# Substitutions in an antibody Fv against a Streptomyces DUF6303 protein

The starting design is an antibody Fv directed at a DUF6303 family protein from an unclassified Streptomyces. All structures and binding effects described here are inferred by computation, not observed in experiments.

Target sequence: MSGTIRAQLADCGGWHLYVVLPDTGGVWPQLVWPAGASAPTLAERDEALAALGYEIVPGAAWQWCETSDTPDDPSATVWLYASVTVRLVAGVAP

Starting design: VH: EVQLVESGGGLVQPGGSLRLSCAASGFALSEFAMVWVRQAPGKGLEWVAFITINGDRKYYADTMKGRFTISRDNSKNTLYLQMNSLRAEDTAVYYCTRYVAGLSSKDVWGQGTLVTVSS VL: DIQMTQSPSSLSASVGDRVTITCSASSSVSSVYWYQQKPGKSPKPWIYRSSNRDSGVPSRFSGSGSGTDFTLTISSLQPEDFATYYCQHRKGVRYTFGQGTKVEIK

This is the structural model for those sequences.
């Protein structure tokens, strides 16, 4: 199935919402909230995705995940991110 | 201060063309998705076109598709609407507006520019 | 696509009256926006995400609702409130506006 696309939300010195496009070999579409702001609400995430040209697939929901760069080290920093399946809003490319 | 100023409207005959401009000041146009909305005299508001933050995707109302083109020139901080094959029903005030996502959504609207399509 | 229907399309009211304008969506929507427009002027953002007043909007204005039914209420109408009010939904990149509600002097 071509077009299984995920968007992710992470706090990296400010909340970043980006669309994961590994096959493009370039910069992923993203929108950044100011440092110190609260995590964007579901409505704010929907608006951010639309500004990037994406929408959440019907029935999909944001899921929070955790990961670590060094899973064998119990003192290592844990990274939290949220993820959701998205699709392009139907339209015409430039 | 954040401001949008439309220009390029005027009187044009059916079948003609116009290019509307929307000059942004007080913010970088490249950071926002942008929208055109129109209002026929005495009528309500109607969405016309949308361009994504990166400018890589463009969207149009069904009745404008194929005739209108939204574009931007970030070096001039200006949004454009190229209107071709104009019809009498395209007569309206055209507004540009900034699409804002965030904690406080303060859309910025221009004052509008009038396009009159008449013989 | 989703249609937004406002009711009433117009109303006459006196200063001090409580006014309620409704906006009904043809299917469930996450939120609506409200705009105020005076004759000869551009629309002004008024209420965002259903219930949040834009900066400078008087506290007599309130927005509420969810699903398919949304309201804009003016608790005590003032002379500067006579205008046309539009509701709007944003689905993906498309804006859909209601047809407007004109609030006139009685």
């Amino acid at each position: 199935m071509s077009g299984t696309i995920r968007a992710q939300l992470a706090d990296c010195g400010g909340w970043h919402l980006y669309v994961v496009l590994p096959d493009t070999g370039g910069v992923w579409p993203q929108l950044v909230w100011p440092a110190g702001a609260s995590a964007p609400t579901l409505a704010e995430r929907d608006e951010a995705l639309a500004a990037l040209g994406y929408e959440i697939v019907p029935g999909a929901a944001w899921q929070w995940c955790e990961t670590s760069d060094t899973p064998d080290d119990p003192s290592a920093t844990v990274w939290l991110y949220a993820s959701v399946t998205v699709r392009l809003v139907a339209g015409v490319a430039p | 201060e954040v401001q949008l100023v439309e220009s390029g409207g005027g009187l044009v005959q059916p079948g003609g063309s116009l290019r509307l401009s929307c000059a942004a000041s007080g913010f970088a146009l490249s950071e926002f998705a942008m929208v055109w909305v129109r209002q026929a005299p005495g009528k309500g508001l109607e969405w016309v076109a949308f361009i994504t933050i990166n400018g890589d995707r463009k969207y149009y109302a069904d009745t404008m598709k194929g005739r209108f083109t939204i574009s931007r020139d970030n070096s001039k901080n200006t949004l454009y609407l190229q209107m071709n094959s104009l019809r009498a029903e395209d007569t309206a005030v055209y507004y540009c507006t900034r699409y804002v996502a965030g904690l406080s959504s303060k859309d910025v609207w221009g004052q509008g520019t009038l396009v009159t399509v008449s013989s | 696509d989703i249609q937004m229907t406002q009711s009433p399309s117009s109303l006459s009211a006196s200063v001090g009256d409580r006014v309620t304008i409704t906006c009904s969506a043809s299917s469930s929507v996450s939120s609506v926006y409200w705009y105020q427009q005076k004759p000869g002027k551009s629309p002004k953002p008024w209420i965002y995400r259903s219930s949040n007043r834009d900066s400078g909007v008087p506290s007599r204005f309130s927005g509420s609702g969810s699903g398919t039914d949304f309201t804009l209420t003016i608790s005590s109408l003032q002379p500067e409130d006579f205008a046309t009010y539009y509701c709007q939904h944003r689905k993906g990149v498309r804006y859909t506006f209601g047809q407007g509600t004109k609030v006139e002097i009685k």

The prefixes H: and L: mark the binder's heavy and light chains, and unprefixed residues belong to the target. Numbering is sequential along each chain and follows no antibody scheme.

The Fv sits over a helical stretch of the target. There, H:Y99 and H:A101 of CDR-H3 lie against E47, which also takes a hydrogen bond from L:Y33, while L:R49 forms salt bridges with E44 and E47. H:A33, H:I53 and H:Y99 surround A51, with H:I53 bonded to it backbone to backbone, and H:T52 rests on L52. Toward the target's C-terminus, H:R57 meets L88 and bonds to the G91 backbone. H:Y59 lies along V89 to G91 and bonds to the backbone of V89, which L:V93 also touches.

Each mutant is built on the best design so far, the incumbent, and compared with it.

1. If H:A101N/H:S105D is introduced, binding is predicted to improve. H:N101 trades alanine's packing against E47 for a backbone-to-backbone hydrogen bond with A48. Nearby, the H:G102 backbone bonds to W33, H:Y99 reaches A50 and H:I53 reaches L31. Neither residue at H:105 holds a steady contact. CDR-H3 seems to settle more closely, though either substitution could be responsible. This mutant becomes the incumbent.

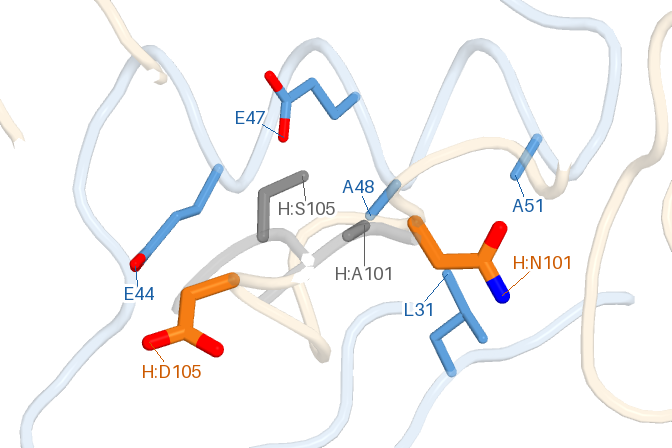
H:A101N/H:S105D near E47, A48 and A51, with old side chains in gray, new ones in orange and target residues in blue. Only one of the repeated predictions is pictured each time, with dashes for its possible hydrogen bonds; the description keeps to bonds found in a majority of the models.

2. For the H:Y59T/H:L103F mutant, predicted binding deteriorates sharply. In the incumbent, H:Y59 bonds to the V89 backbone and H:L103 lies against L31 and W33. The mutant cannot be placed reliably, so its contacts are unknown. Threonine is plausibly too short to do the tyrosine's job, but the phenylalanine may also contribute.

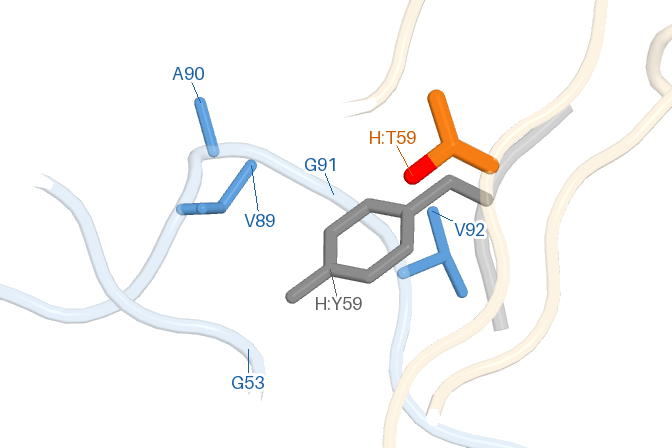
H:Y59T beside V89, A90 and G91.

3. The computed affinity of H:T52Y/H:V100A trails the incumbent's by a wide margin. Beforehand, H:T52 rests on L52 and H:V100 only grazes E47; afterward, no dependable arrangement emerges. A bulky ring may not fit where threonine sits, although the two substitutions cannot be separated.

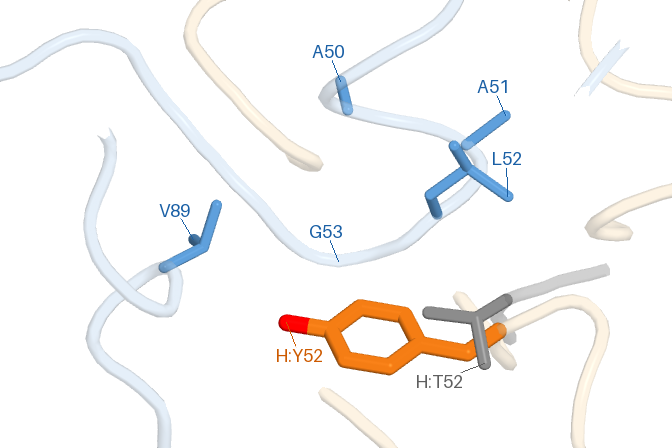
H:T52Y near A51, L52 and G53.

4. L:R49F/L:G92R appears to impair modelled binding severely. Phenylalanine cannot form the salt bridges that L:R49 makes with E44 and E47, and arginine adds bulk where L:G92 brushed A50. The mutant's placement is uncertain, so lost charge pairing and crowding remain inferences.

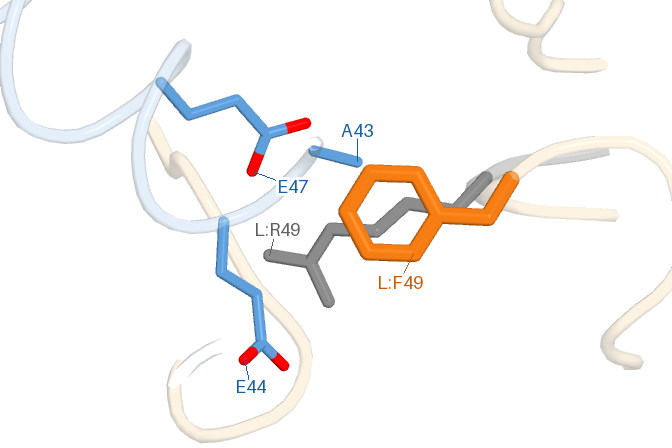
L:R49F laid onto the earlier design's pose, beside A43, E44 and E47.

5. H:I53L/H:N101A greatly weakens predicted affinity. H:L53 keeps L31 and A51 and adds L52, but lacks the backbone bond to A51. H:A101 lies against E47 and A48 without the backbone bond to A48. Losing two hydrogen bonds may outweigh the added packing. Backbone bonds depend on how a loop sits, so neither loss can be pinned on one side chain.

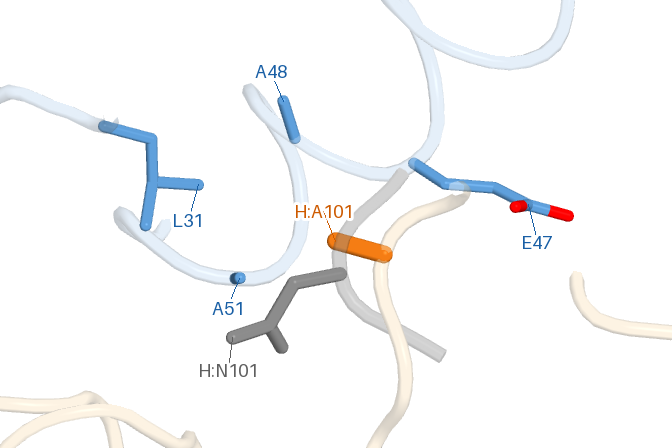
H:N101A among L31, E47, A48 and A51.

6. With H:Y59R/H:V100I/H:L103F, the modelled interaction is badly undermined. The substitutions alter the tyrosine along V89 to G91, a glancing contact with E47, and the leucine against L31 and W33. No trustworthy complex results. Mutant 2 also replaces H:Y59 and carries H:L103F, so both remain suspects.

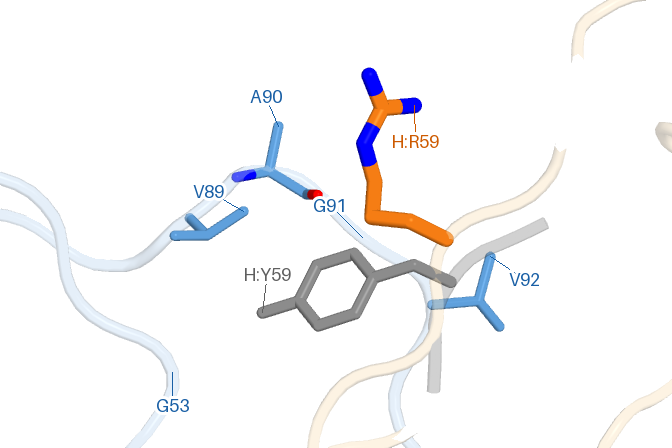
H:Y59R alongside V89 to V92.

7. If H:L103Y/L:R49N is introduced, binding is expected to weaken. H:Y103 keeps W33 but loses L31, and L:N49 only skims A43 and E47. A short, neutral amide cannot replace arginine's salt bridges to E44 and E47, which probably explains part of the loss.

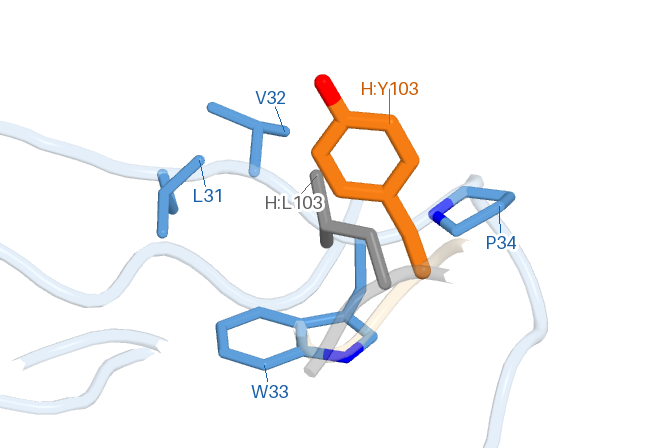
H:L103Y near L31 and W33.

8. For H:I53L/H:V100P/L:G92S, predicted binding improves. H:L53 packs less on A51 but retains L31 and, unlike in mutant 5, the A51 backbone bond, so leucine itself does not prevent that bond. H:P100 grazes E47 as valine did, while L:S92 adds faint contacts with E55 and V89. Elsewhere, H:K58 gains a backbone-to-backbone bond with V92. Proline may steady CDR-H3, but the local contacts do not clearly explain the gain. All three substitutions enter the incumbent.

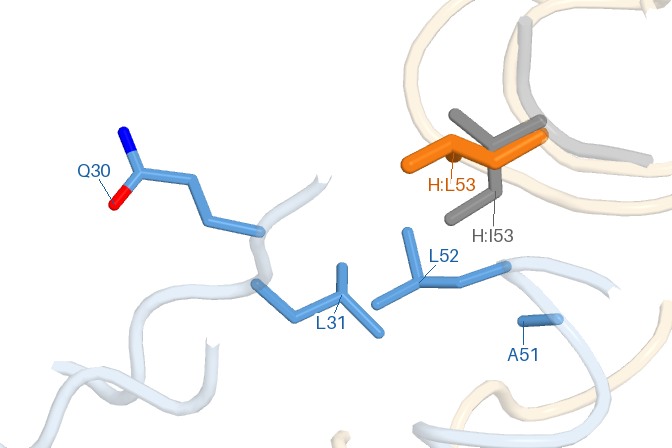
H:I53L with L31, A51 and L52.

9. The predicted affinity of H:G102N/L:R49K falls far below the incumbent's. The H:G102 backbone bonds to W33 and E47 give way to asparagine packing along L31 to W33 and bonding to the V32 backbone. L:K49, though positive, loses the E47 salt bridge. H:Y99 and H:N101 also leave A51, and H:L103 leaves W33. The loop may need glycine's flexibility, and E47 may need arginine's reach.

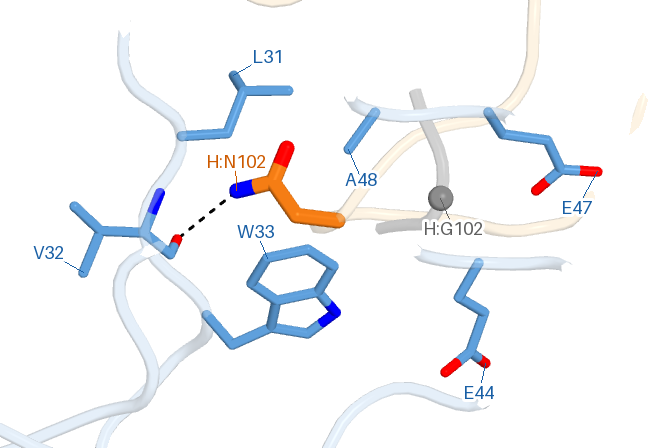
H:G102N near V32, W33 and E47.

10. H:R57K/H:Y99H appears to impair computed binding greatly. H:K57 keeps L88 and adds G53. H:H99 keeps A51 but exchanges packing on E47 and A50 for a bond to the E47 backbone. The Fv shifts, separating H:L53 from L31 and H:N101 from A51 and breaking the H:K58 bond to V92. The smaller ring may support the helix less well, though the lysine could share the blame.

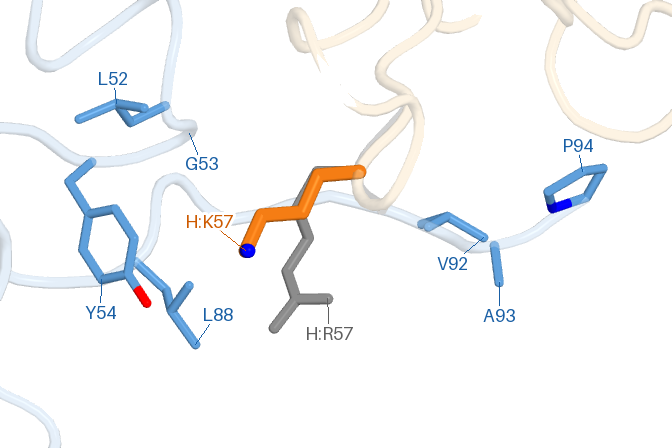
H:R57K near G53, Y54 and L88.

11. H:N101A/H:L103D/L:S92G weakens expected affinity. H:A101 makes only faint contacts where asparagine lay against A51, H:D103 meets P34 instead of W33, and L:G92 no longer brushes E55 or V89. Backbone bonds from H:K58 to V92 and from H:G102 to E47 disappear. A carboxylate is probably a poor partner for tryptophan's ring, but the two reversions may matter too.

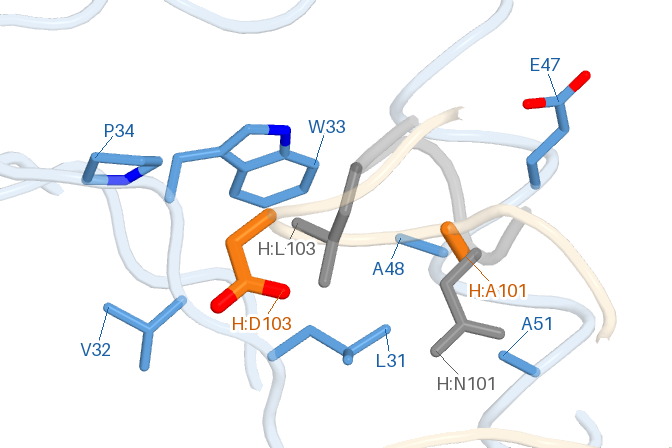
H:N101A/H:L103D with W33, P34, E47 and A51.

12. With H:T52V/H:D56F/H:K58W, the predicted interaction is undermined. H:V52 still rests on L52, while H:F56 loses aspartate's light touch on A93 and P94. H:W58 lies against those two residues but lacks the backbone bond to V92. That bond may be worth more than the new packing, which includes H:L53 on A51 and L52.

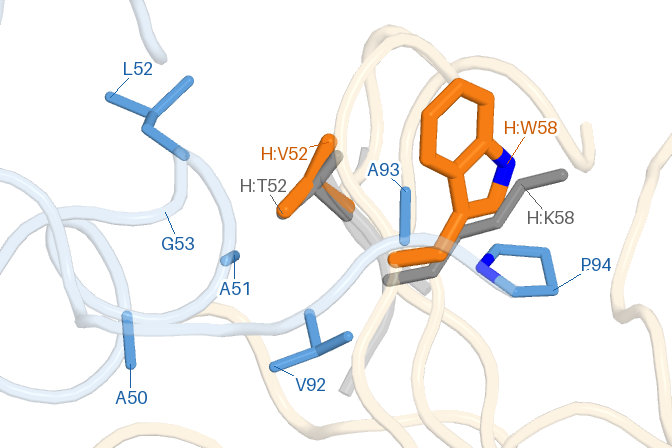
H:T52V/H:K58W with L52, V92, A93 and P94.

13. If H:Y59V/L:Y33D is introduced, binding is predicted to weaken. Both tyrosines' hydrogen bonds go: H:V59 hardly reaches V89 to G91, and L:D33 has no stable contact. H:L53 slips from L31 to L52, H:N101 leaves A51, and H:G102 loses its bond to E47, although H:P100 now packs there. Both replacements seem too short, and aspartate may also repel E47.

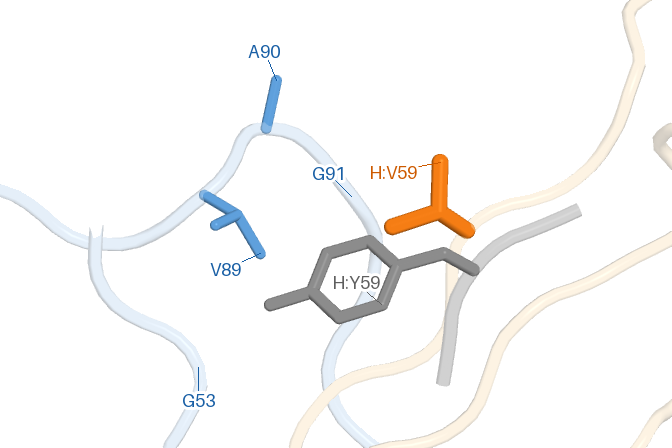
H:Y59V beside V89, A90 and G91.

14. For H:F50M/H:L53H, modelled binding deteriorates steeply. H:M50 skims A50 and A51 as phenylalanine did, but H:H53 loses both L31 and the A51 backbone bond. H:T52, H:N101 and H:G102 lose their respective contacts with L52, A51 and W33. A polar ring in this nonpolar patch is the likelier cause, though it is not tested alone.

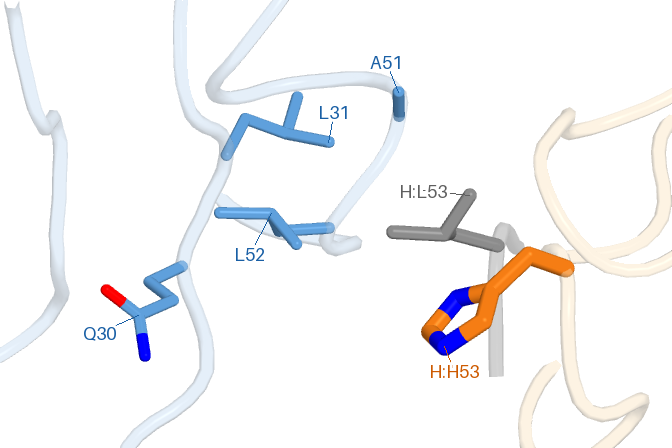
H:L53H with L31, A51 and L52.

15. The predicted affinity of H:R57Y/H:L103P exceeds the incumbent's. Where arginine packed only against L88, H:Y57 also covers V92 and Y54 and hydrogen-bonds to the latter. H:P103 preserves the W33 contact. H:L53 gains packing on A51 and L52, H:N101 leaves A51, and H:K58 releases P94 and moves its backbone bond from V92 to A93. Tyrosine's ring and hydroxyl seem well matched to this largely hydrophobic patch, though proline may help too. This mutant becomes the incumbent.

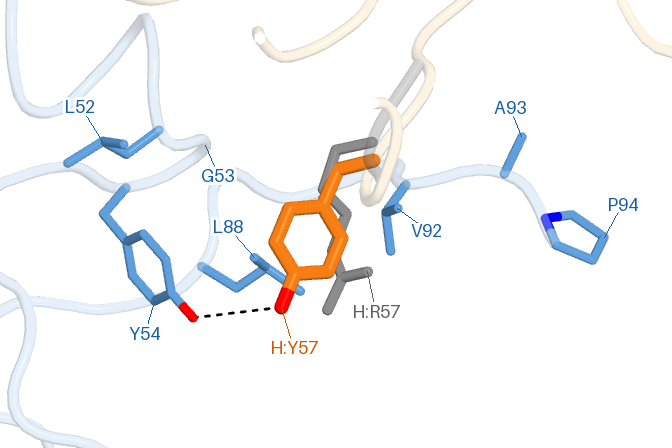
H:R57Y among Y54, L88 and V92.

16. H:Y59L/H:G102R appears to impair predicted binding severely. H:L59 keeps G91 and V92 but loses both packing and bonding with V89. H:R102 replaces glycine's light contacts with packing on W33 and a bond to the V32 backbone. CDR-H3 gains contacts with E44, E47 and A51, yet H:Y99 leaves A50, H:Y60 leaves A93, and H:Y57 loses its bond to Y54. Gains in one loop apparently fail to repay losses around another.

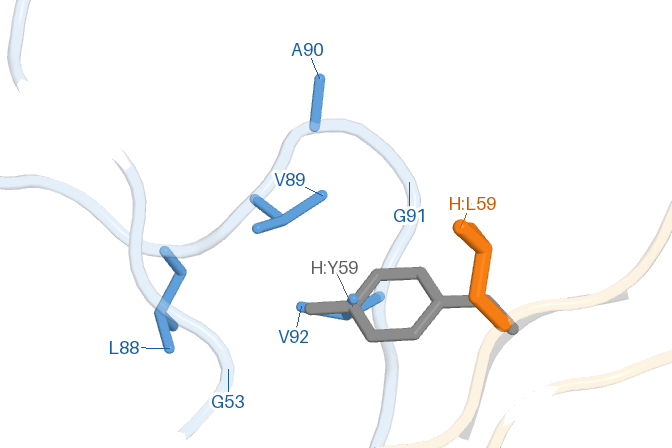
H:Y59L alongside L88 to V92.

The best design overall is mutant 15, predicted to bind far better than the start, with a confidently modelled interface. It carries H:I53L/H:R57Y/H:V100P/H:A101N/H:L103P/H:S105D/L:G92S.

Final design: VH: EVQLVESGGGLVQPGGSLRLSCAASGFALSEFAMVWVRQAPGKGLEWVAFITLNGDYKYYADTMKGRFTISRDNSKNTLYLQMNSLRAEDTAVYYCTRYPNGPSDKDVWGQGTLVTVSS VL: DIQMTQSPSSLSASVGDRVTITCSASSSVSSVYWYQQKPGKSPKPWIYRSSNRDSGVPSRFSGSGSGTDFTLTISSLQPEDFATYYCQHRKSVRYTFGQGTKVEIK

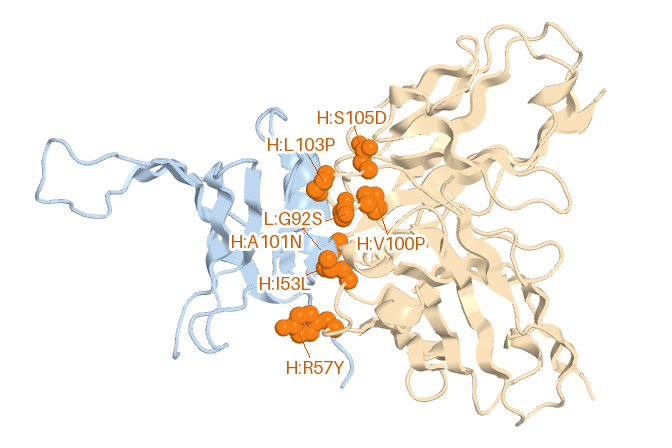
The whole final complex, with the target in pale blue, the binder in pale orange and side chains that differ from the start as orange spheres.

Because the substitutions come in groups, the target's preference at any one position is an inference. Around A51 and L52, the predictions favor compact or aliphatic side chains, as in H:A33, H:T52 and H:L53, with the backbone bond to A51 intact. At acidic E47, they favor arginine at L:49 and tyrosines at H:99 and L:33. CDR-H3 does best with proline at H:100, asparagine at H:101, glycine at H:102, and proline or leucine at H:103 against W33.

Along the target's C-terminal stretch, the predictions favor tyrosine at H:57, spanning Y54, L88 and V92, and tyrosine at H:59, bonded to the V89 backbone. H:K58 and L:R94 bond to the backbones of A93 and A90, respectively. Small, polar L:S92 bonds to E55 and joins L:V93 against V89.

The predictions disfavor mutants that replace H:Y59, H:G102 or L:R49, put histidine at H:53 or H:99, or place an aromatic or acidic residue at H:103. They also disfavor extra packing that comes at the cost of the interface's backbone hydrogen bonds.